An arginine sits in a loop of the target, a ParB N-terminal domain-containing protein, at a site that also includes strands bearing phenylalanine, valine and isoleucine. The binder is an antibody Fv with a heavy chain (HC) and a light chain (LC). All structures and effects on binding described here are computed estimates, presumably reasonable but never measured.

Target sequence: MIKYCFNDKSVSFKLADLTYTKKLPTNFQISKKYTQIKSTILAIGLVEPILVFIDRTDNSVKILDGHLRVEALKDLGEDKVNCLISTTYDTYTPNKKLTG

Starting design: VH: EVQLQESGPSLVKPSQTLSLTCSVTGDSITYHDWSWIRKFPGNKLEYMGYIDYKGETYYHPSLKSRISITRDTSKNQYYLQLNSVTTEDTATYYCAREGLEYWGQGTSVTVSS VL: DIVLTQSPATLSVTPGDSVSLSCRASQSVILVLHWYQQKSHESPRLLIKYAEDLASGIPSRFSGSGSGTDFTLSINSVETEDFGMYFCQQVINYPSTFGGGTKLEIK

Numbering is sequential along each chain, and binder residues always carry an HC or LC prefix. At the start, LC Ile30, LC Leu31, LC Val32 and LC Tyr50 cover the target's hydrophobic strand residues, while the third LC loop meets target Arg56 and Asn59. Each step modifies the parent, meaning the best design so far.

Step 1 makes LC Asn93Lys, replacing a CDR3 side chain that rests against target Asn59 and hydrogen-bonds to it. Our model estimates that the substitution greatly diminishes binding. The variant cannot be placed reliably on the target, so its contacts are unknown. A short, neutral amide plausibly suits Asn59 better than a long lysine, which would also bring positive charge near target Arg56.

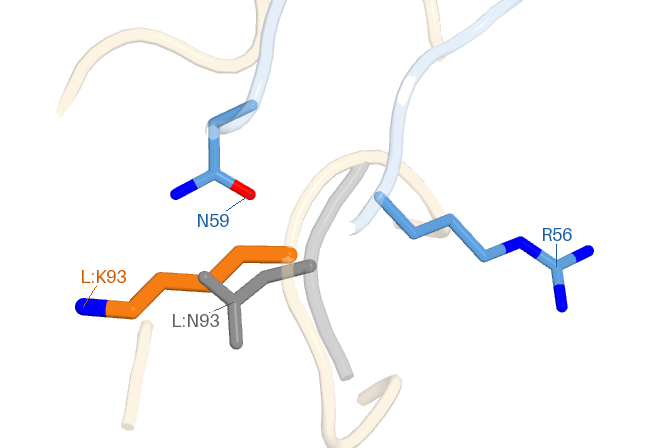
LC Asn93Lys is shown with the old side chain in gray, the new one in orange, and target Arg56 and Asn59 in blue. Only one of the repeated predictions is pictured each time, with dashes for its possible hydrogen bonds; the text counts only contacts that most of the models share.

In step 2, HC Tyr53Arg replaces a CDR2 ring that only grazes target Thr88 and Thr93. Introducing it is predicted to lower binding sharply, and no dependable bound arrangement emerges. The tyrosine's light contacts do not explain so large a loss, although this stretch of the target may accommodate a flat, neutral ring more readily than a flexible cation.

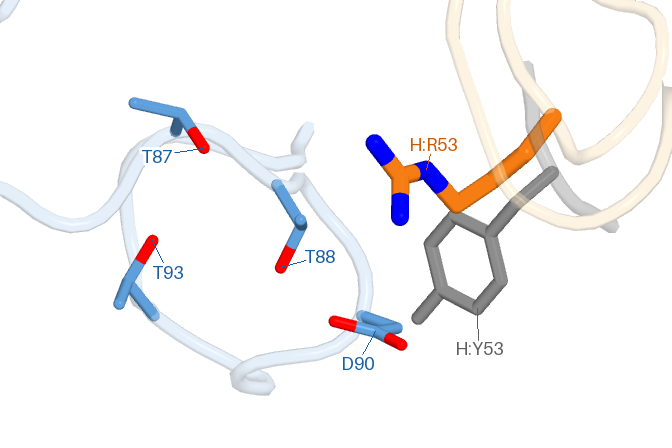
HC Tyr53Arg is shown with target Thr87, Thr88, Asp90 and Thr93.

Step 3 tests HC Tyr31His at a CDR1 position with no persistent target contact. Given this substitution, the binder is expected to bind about as well as before. It shifts on the target, and the histidine brushes target Ile2, Lys3 and Tyr4, probably too lightly to contribute.

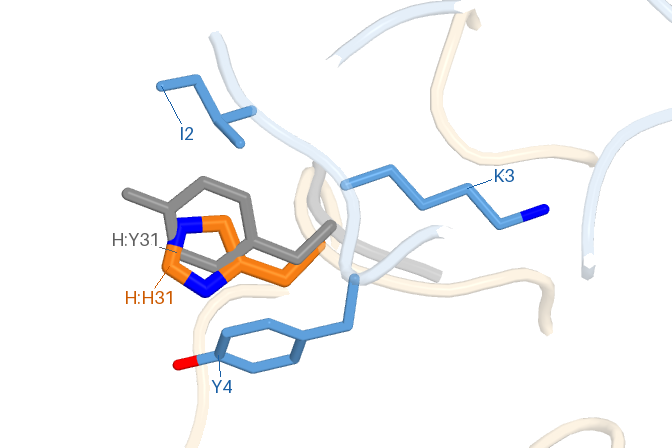
HC Tyr31His is shown with target Ile2, Lys3 and Tyr4, the earlier binder superimposed on the new pose.

Step 4, LC Val32Met, lengthens a CDR1 side chain that lies against target Ile54. The model estimates a severe loss of binding and finds no trustworthy placement for the variant. Both residues are hydrophobic, so shape is the likelier cause: compact valine may fill a space that cannot hold methionine. The starting design remains the parent.

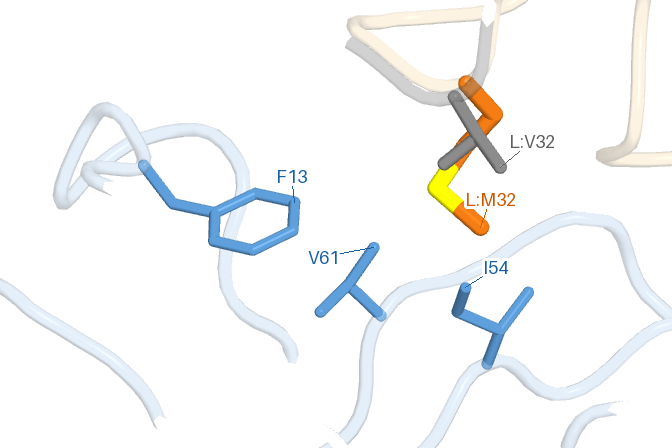
LC Val32Met is superimposed on the earlier design's pose, beside target Phe13, Ile54 and Val61.

In step 5, LC Asp53Val replaces a CDR2 carboxylate in marginal contact with target Ser10 and Val11. Introducing it is predicted to raise binding, and the variant becomes the parent. The binder repositions, with the valine against target Lys9. LC Lys49 gains a salt bridge to target Asp8, and the LC Leu54 backbone hydrogen-bonds to target Lys9. Valine may suit the lysine's aliphatic stem, and removing an acid may ease the approach to Asp8.

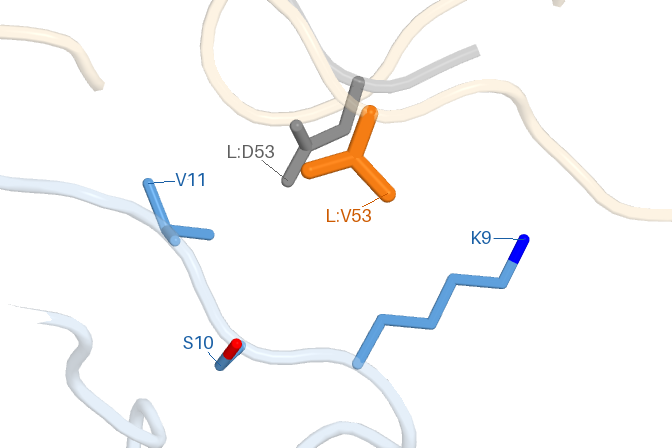
LC Asp53Val is shown with target Lys9, Ser10 and Val11.

Step 6 makes HC Asp27Leu in CDR1, where the aspartate has no lasting partner on the target. With this substitution, the binder is expected to bind essentially no differently. The leucine finds no partner either, which probably explains why its added hydrophobic surface brings no benefit.

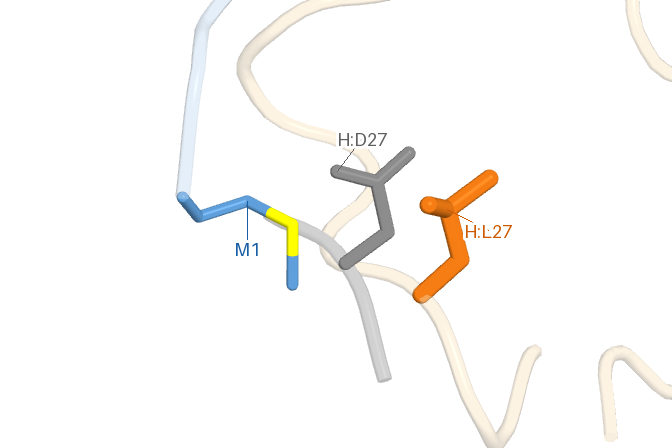
HC Asp27Leu is shown with target Met1.

Step 7 combines HC Glu56Asp with LC Ile30Lys. The glutamate makes no regular target contact, whereas the isoleucine touches target Phe13, Asp17, Ser60 and Val61. Our model estimates that the pair boosts binding, and both are carried forward. HC Asp56 stays out of contact, while LC Lys30 lies against target Asp17 and hydrogen-bonds to the backbone of target Asn59.

Elsewhere, HC Tyr53 meets target Asp90, and HC Glu98 contacts and hydrogen-bonds to target Tyr89. Hydrogen bonds from LC Tyr50 to target Asn7 and from the LC Val91 backbone to target Arg56 are lost. Lysine seems well matched to an acid and a backbone carbonyl, but neither substitution is tested alone.

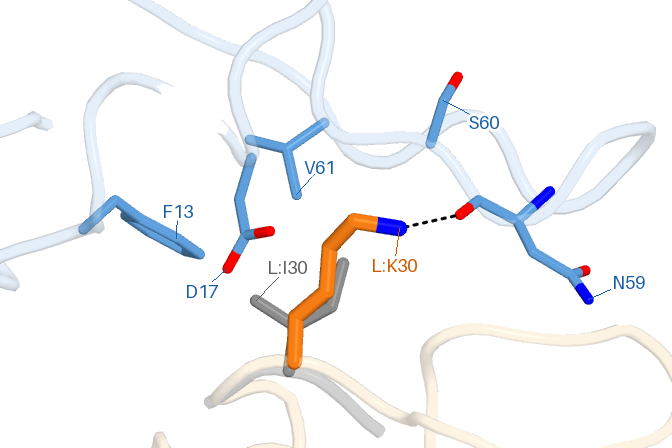
LC Ile30Lys is shown with target Phe13, Asp17, Asn59, Ser60 and Val61.

In step 8, LC Tyr94Leu replaces a CDR3 ring that leans on target Arg56. Introducing it is predicted to strengthen binding, and the variant becomes the parent. Leucine keeps the contact, while HC Glu98 trades its hydrogen bond to target Tyr89 for a salt bridge to Arg56. The smaller side chain may leave room for these opposite charges to pair.

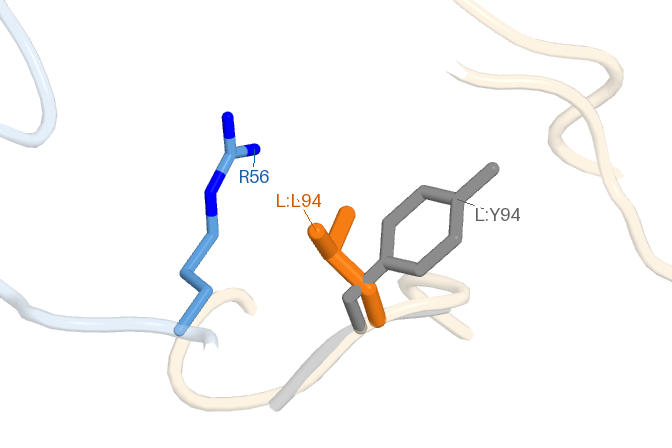
LC Tyr94Leu is shown with target Arg56.

Step 9 tests HC Gly99Asp at a CDR3 glycine that just reaches target Tyr89. If the binder receives this substitution, its predicted binding stays about the same. The aspartate forms no stable contact, so its charge apparently goes unused, and the parent is retained.

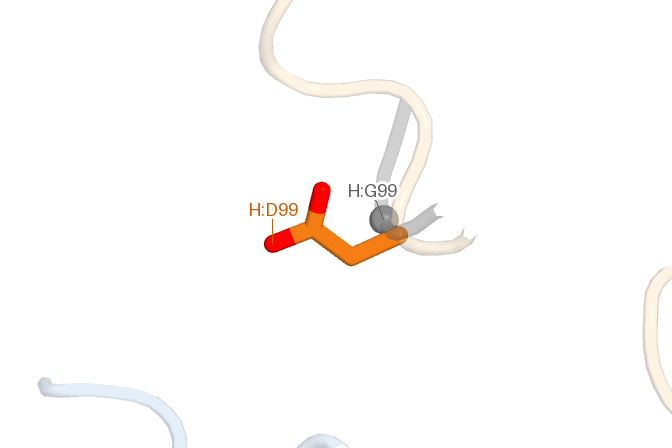
HC Gly99Asp is shown with no target residue near enough to draw.

Step 10 pairs HC His32Tyr with LC Leu54Glu. The histidine has no consistent target contact, and the leucine hydrogen-bonds to target Lys9 through its backbone. The model estimates little change in binding. The tyrosine skims target Tyr4, and the glutamate preserves the bond to Lys9, as is reasonable for an interaction made by the main chain.

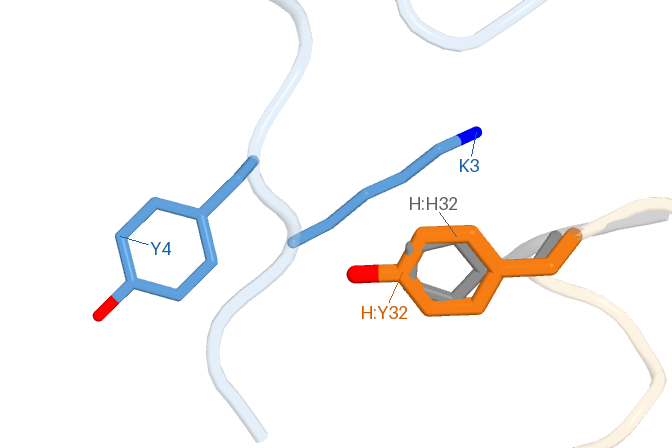
HC His32Tyr is shown with target Lys3 and Tyr4.

Step 11 joins HC Asp27Phe, at a position without a regular contact, to LC Leu54Ile, at the backbone link to target Lys9. Introducing both is predicted to leave binding much as it is. The phenylalanine settles against target Tyr4 and HC His32 meets target Thr87, but the isoleucine keeps only a faint contact with Lys9. Gains and losses may cancel, or all may be minor.

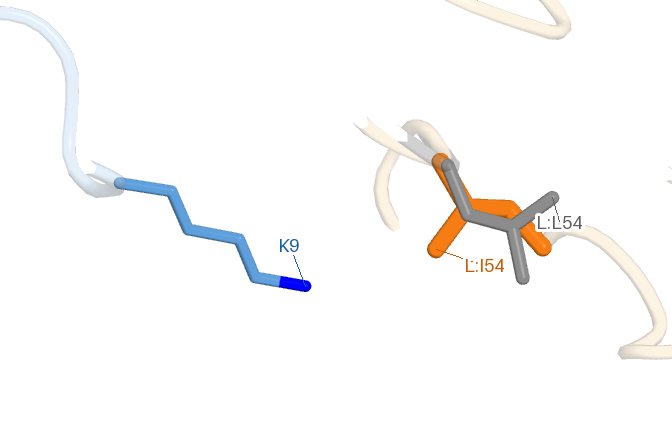
LC Leu54Ile is shown with target Lys9.

In step 12, HC Tyr50Thr removes a CDR2 ring that flanks target Arg56. Given this substitution, the binder is expected to bind worse. It moves so that the threonine touches target Tyr92, which HC Tyr53 releases. HC Asp52 contacts and hydrogen-bonds to target Thr93, and the LC Val91 backbone regains its bond to Arg56. These additions apparently cannot replace the lost aromatic packing.

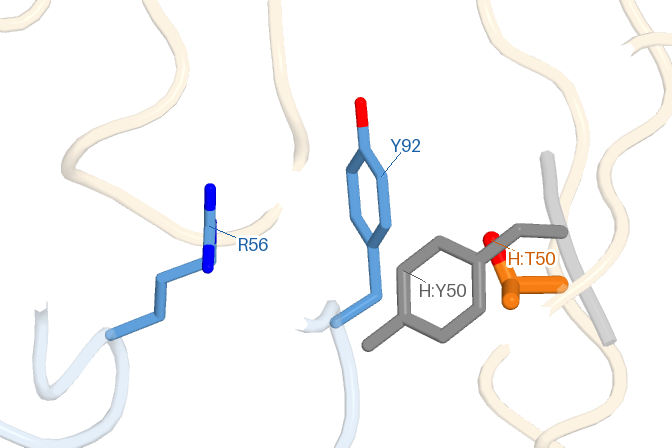
HC Tyr50Thr is shown with target Arg56 and Tyr92.

Step 13 repeats HC Tyr31His in a parent whose tyrosine now lies against target Lys3 and Lys96. Our model estimates no appreciable change in binding. The histidine contacts target Leu98 instead, suggesting that the lysine contacts are dispensable.

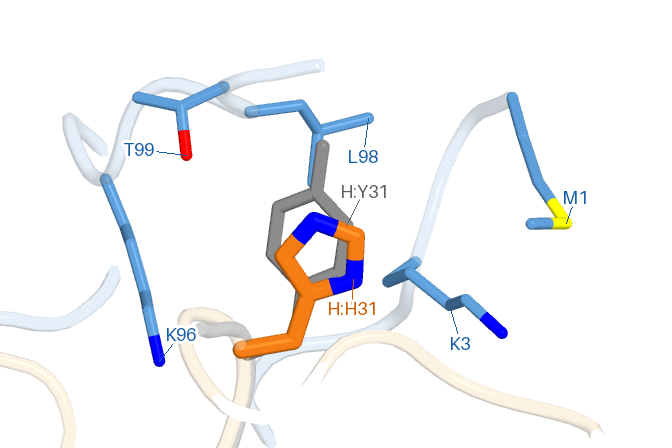
HC Tyr31His is shown with target Met1, Lys3, Lys96, Leu98 and Thr99.

Step 14 makes HC Asp33Ser at a CDR1 residue in glancing contact with target Arg56 and Tyr89. Introducing it is predicted to lower binding substantially. The serine holds no contact, the binder shifts, and HC Tyr53 parts from target Tyr92. The aspartate may matter through its charge, since attraction to Arg56 does not require close packing.

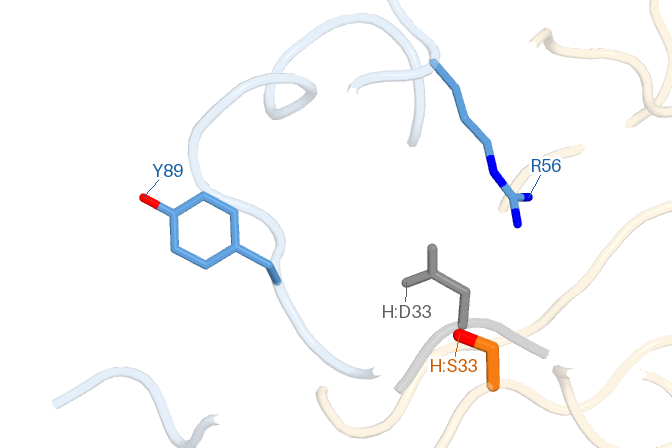
HC Asp33Ser is shown with target Arg56 and Tyr89.

In step 15, LC Lys49Arg alters the framework residue that forms a salt bridge with target Asp8. With this substitution, the binder is expected to bind about equally well. The arginine hydrogen-bonds to target Asn7 instead, so one polar interaction may compensate for the other.

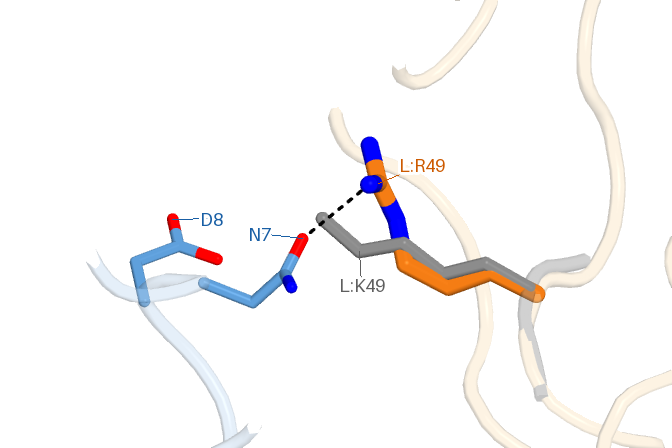
LC Lys49Arg is shown with target Asn7 and Asp8.

Step 16, HC Tyr31Gln, removes the ring that contacts target Lys3 and Lys96. The model estimates that binding is largely unchanged, although the glutamine makes no sustained contact. Together with the histidine variants, this suggests that the position contributes little.

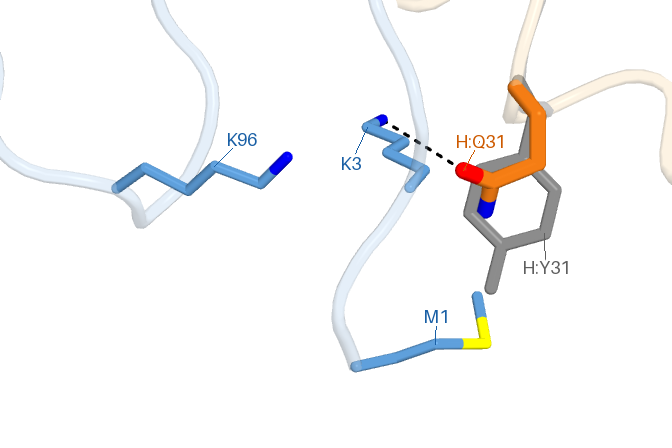
HC Tyr31Gln is shown with target Met1, Lys3 and Lys96.

Step 17 combines HC Asp33Thr and HC Tyr53Trp. The aspartate grazes target Arg56 and Tyr89, while the tyrosine rests on target Thr88 and Tyr92 and hydrogen-bonds to target Asp90. Introducing the pair is predicted to lower binding. The threonine has no stable contact and the tryptophan retains only Thr88, although hydrogen bonds return from LC Tyr50 to target Asn7 and from the LC Val91 backbone to Arg56. Loss of the acid, the tyrosine's contacts or both could be responsible.

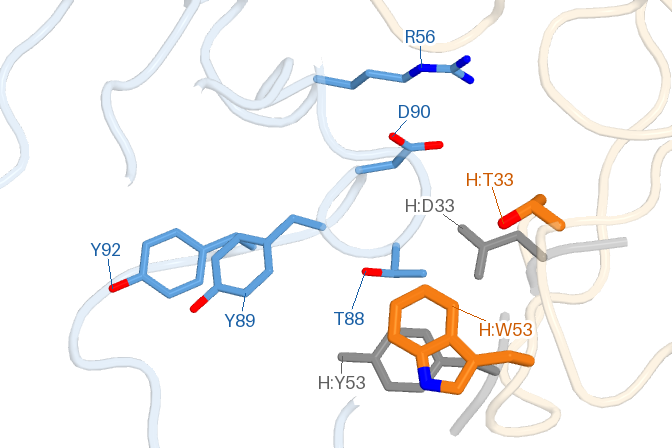
HC Tyr53Trp and HC Asp33Thr are shown with target Arg56, Thr88, Tyr89, Asp90 and Tyr92.

Step 18 pairs HC Tyr31His with LC Tyr50Phe. The HC tyrosine touches target Lys3 and Lys96, and the LC tyrosine covers target Val11 and Ile85. Given both substitutions, the binder is expected to bind much like the parent, which is retained. The histidine makes no lasting contact, while the phenylalanine keeps Val11 and Ile85 and also touches target Asn7. The hydroxyl of LC Tyr50 therefore appears unnecessary.

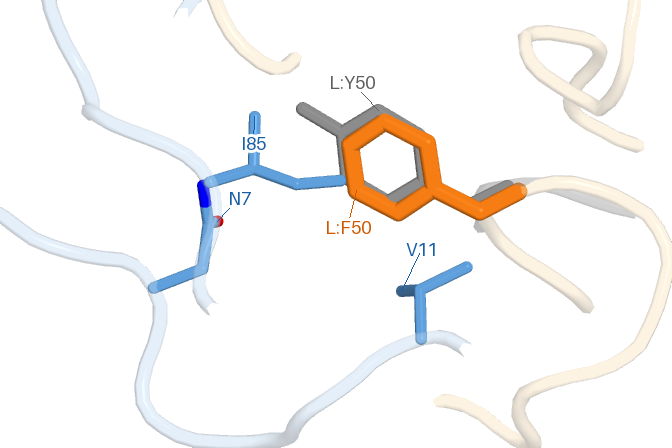
LC Tyr50Phe is shown with target Asn7, Val11 and Ile85.

The best design overall comes from step 8 and carries HC Glu56Asp, LC Ile30Lys, LC Asp53Val and LC Tyr94Leu. It is predicted to bind far better than the starting design, with moderate confidence in the modelled interface.

Final design: VH: EVQLQESGPSLVKPSQTLSLTCSVTGDSITYHDWSWIRKFPGNKLEYMGYIDYKGDTYYHPSLKSRISITRDTSKNQYYLQLNSVTTEDTATYYCAREGLEYWGQGTSVTVSS VL: DIVLTQSPATLSVTPGDSVSLSCRASQSVKLVLHWYQQKSHESPRLLIKYAEVLASGIPSRFSGSGSGTDFTLSINSVETEDFGMYFCQQVINLPSTFGGGTKLEIK

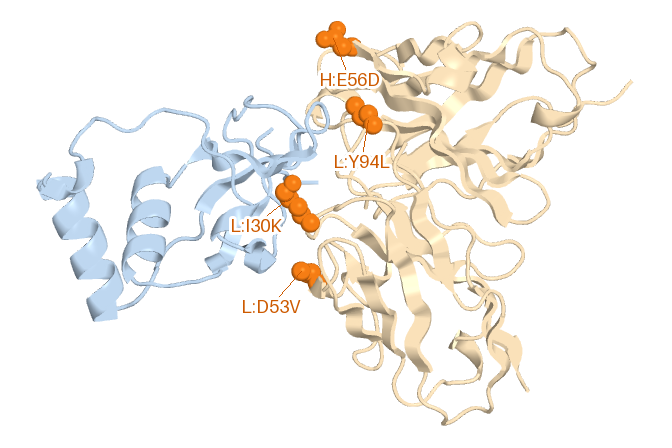
The final complex is shown with the target in pale blue, the binder in pale orange, and side chains that differ from the start as orange spheres.

The predictions favor surrounding target Arg56 with packing side chains and negative charge: a ring at HC Tyr50, an aliphatic residue at LC Leu94, a salt bridge from HC Glu98 and a nearby acid at HC Asp33. The target loop containing Thr88, Asp90 and Tyr92 is suited by HC Tyr53, which offers both a ring and a hydrogen bond, while HC Lys54 pairs with Asp90.

Over the target's strands, the favored surface is hydrophobic, with LC Leu31 on Phe13, compact LC Val32 on Ile54, and tyrosine or phenylalanine at LC position 50 on Val11 and Ile85. Around this patch, the predictions favor LC Val53 against target Lys9, a basic residue at LC position 49 near target Asn7 and Asp8, and the small amide of LC Asn93 beside target Asn59. LC Lys30 near target Asp17 also fits, though its predicted benefit is seen only alongside HC Glu56Asp.

The substitutions tried at HC positions 27, 31, 32 and 99 and LC position 54 bring no computed gain. The predictions argue against lysine at LC position 93, methionine at LC position 32, arginine at HC position 53, shrinking HC Tyr50 to threonine, and removing the charge of HC Asp33.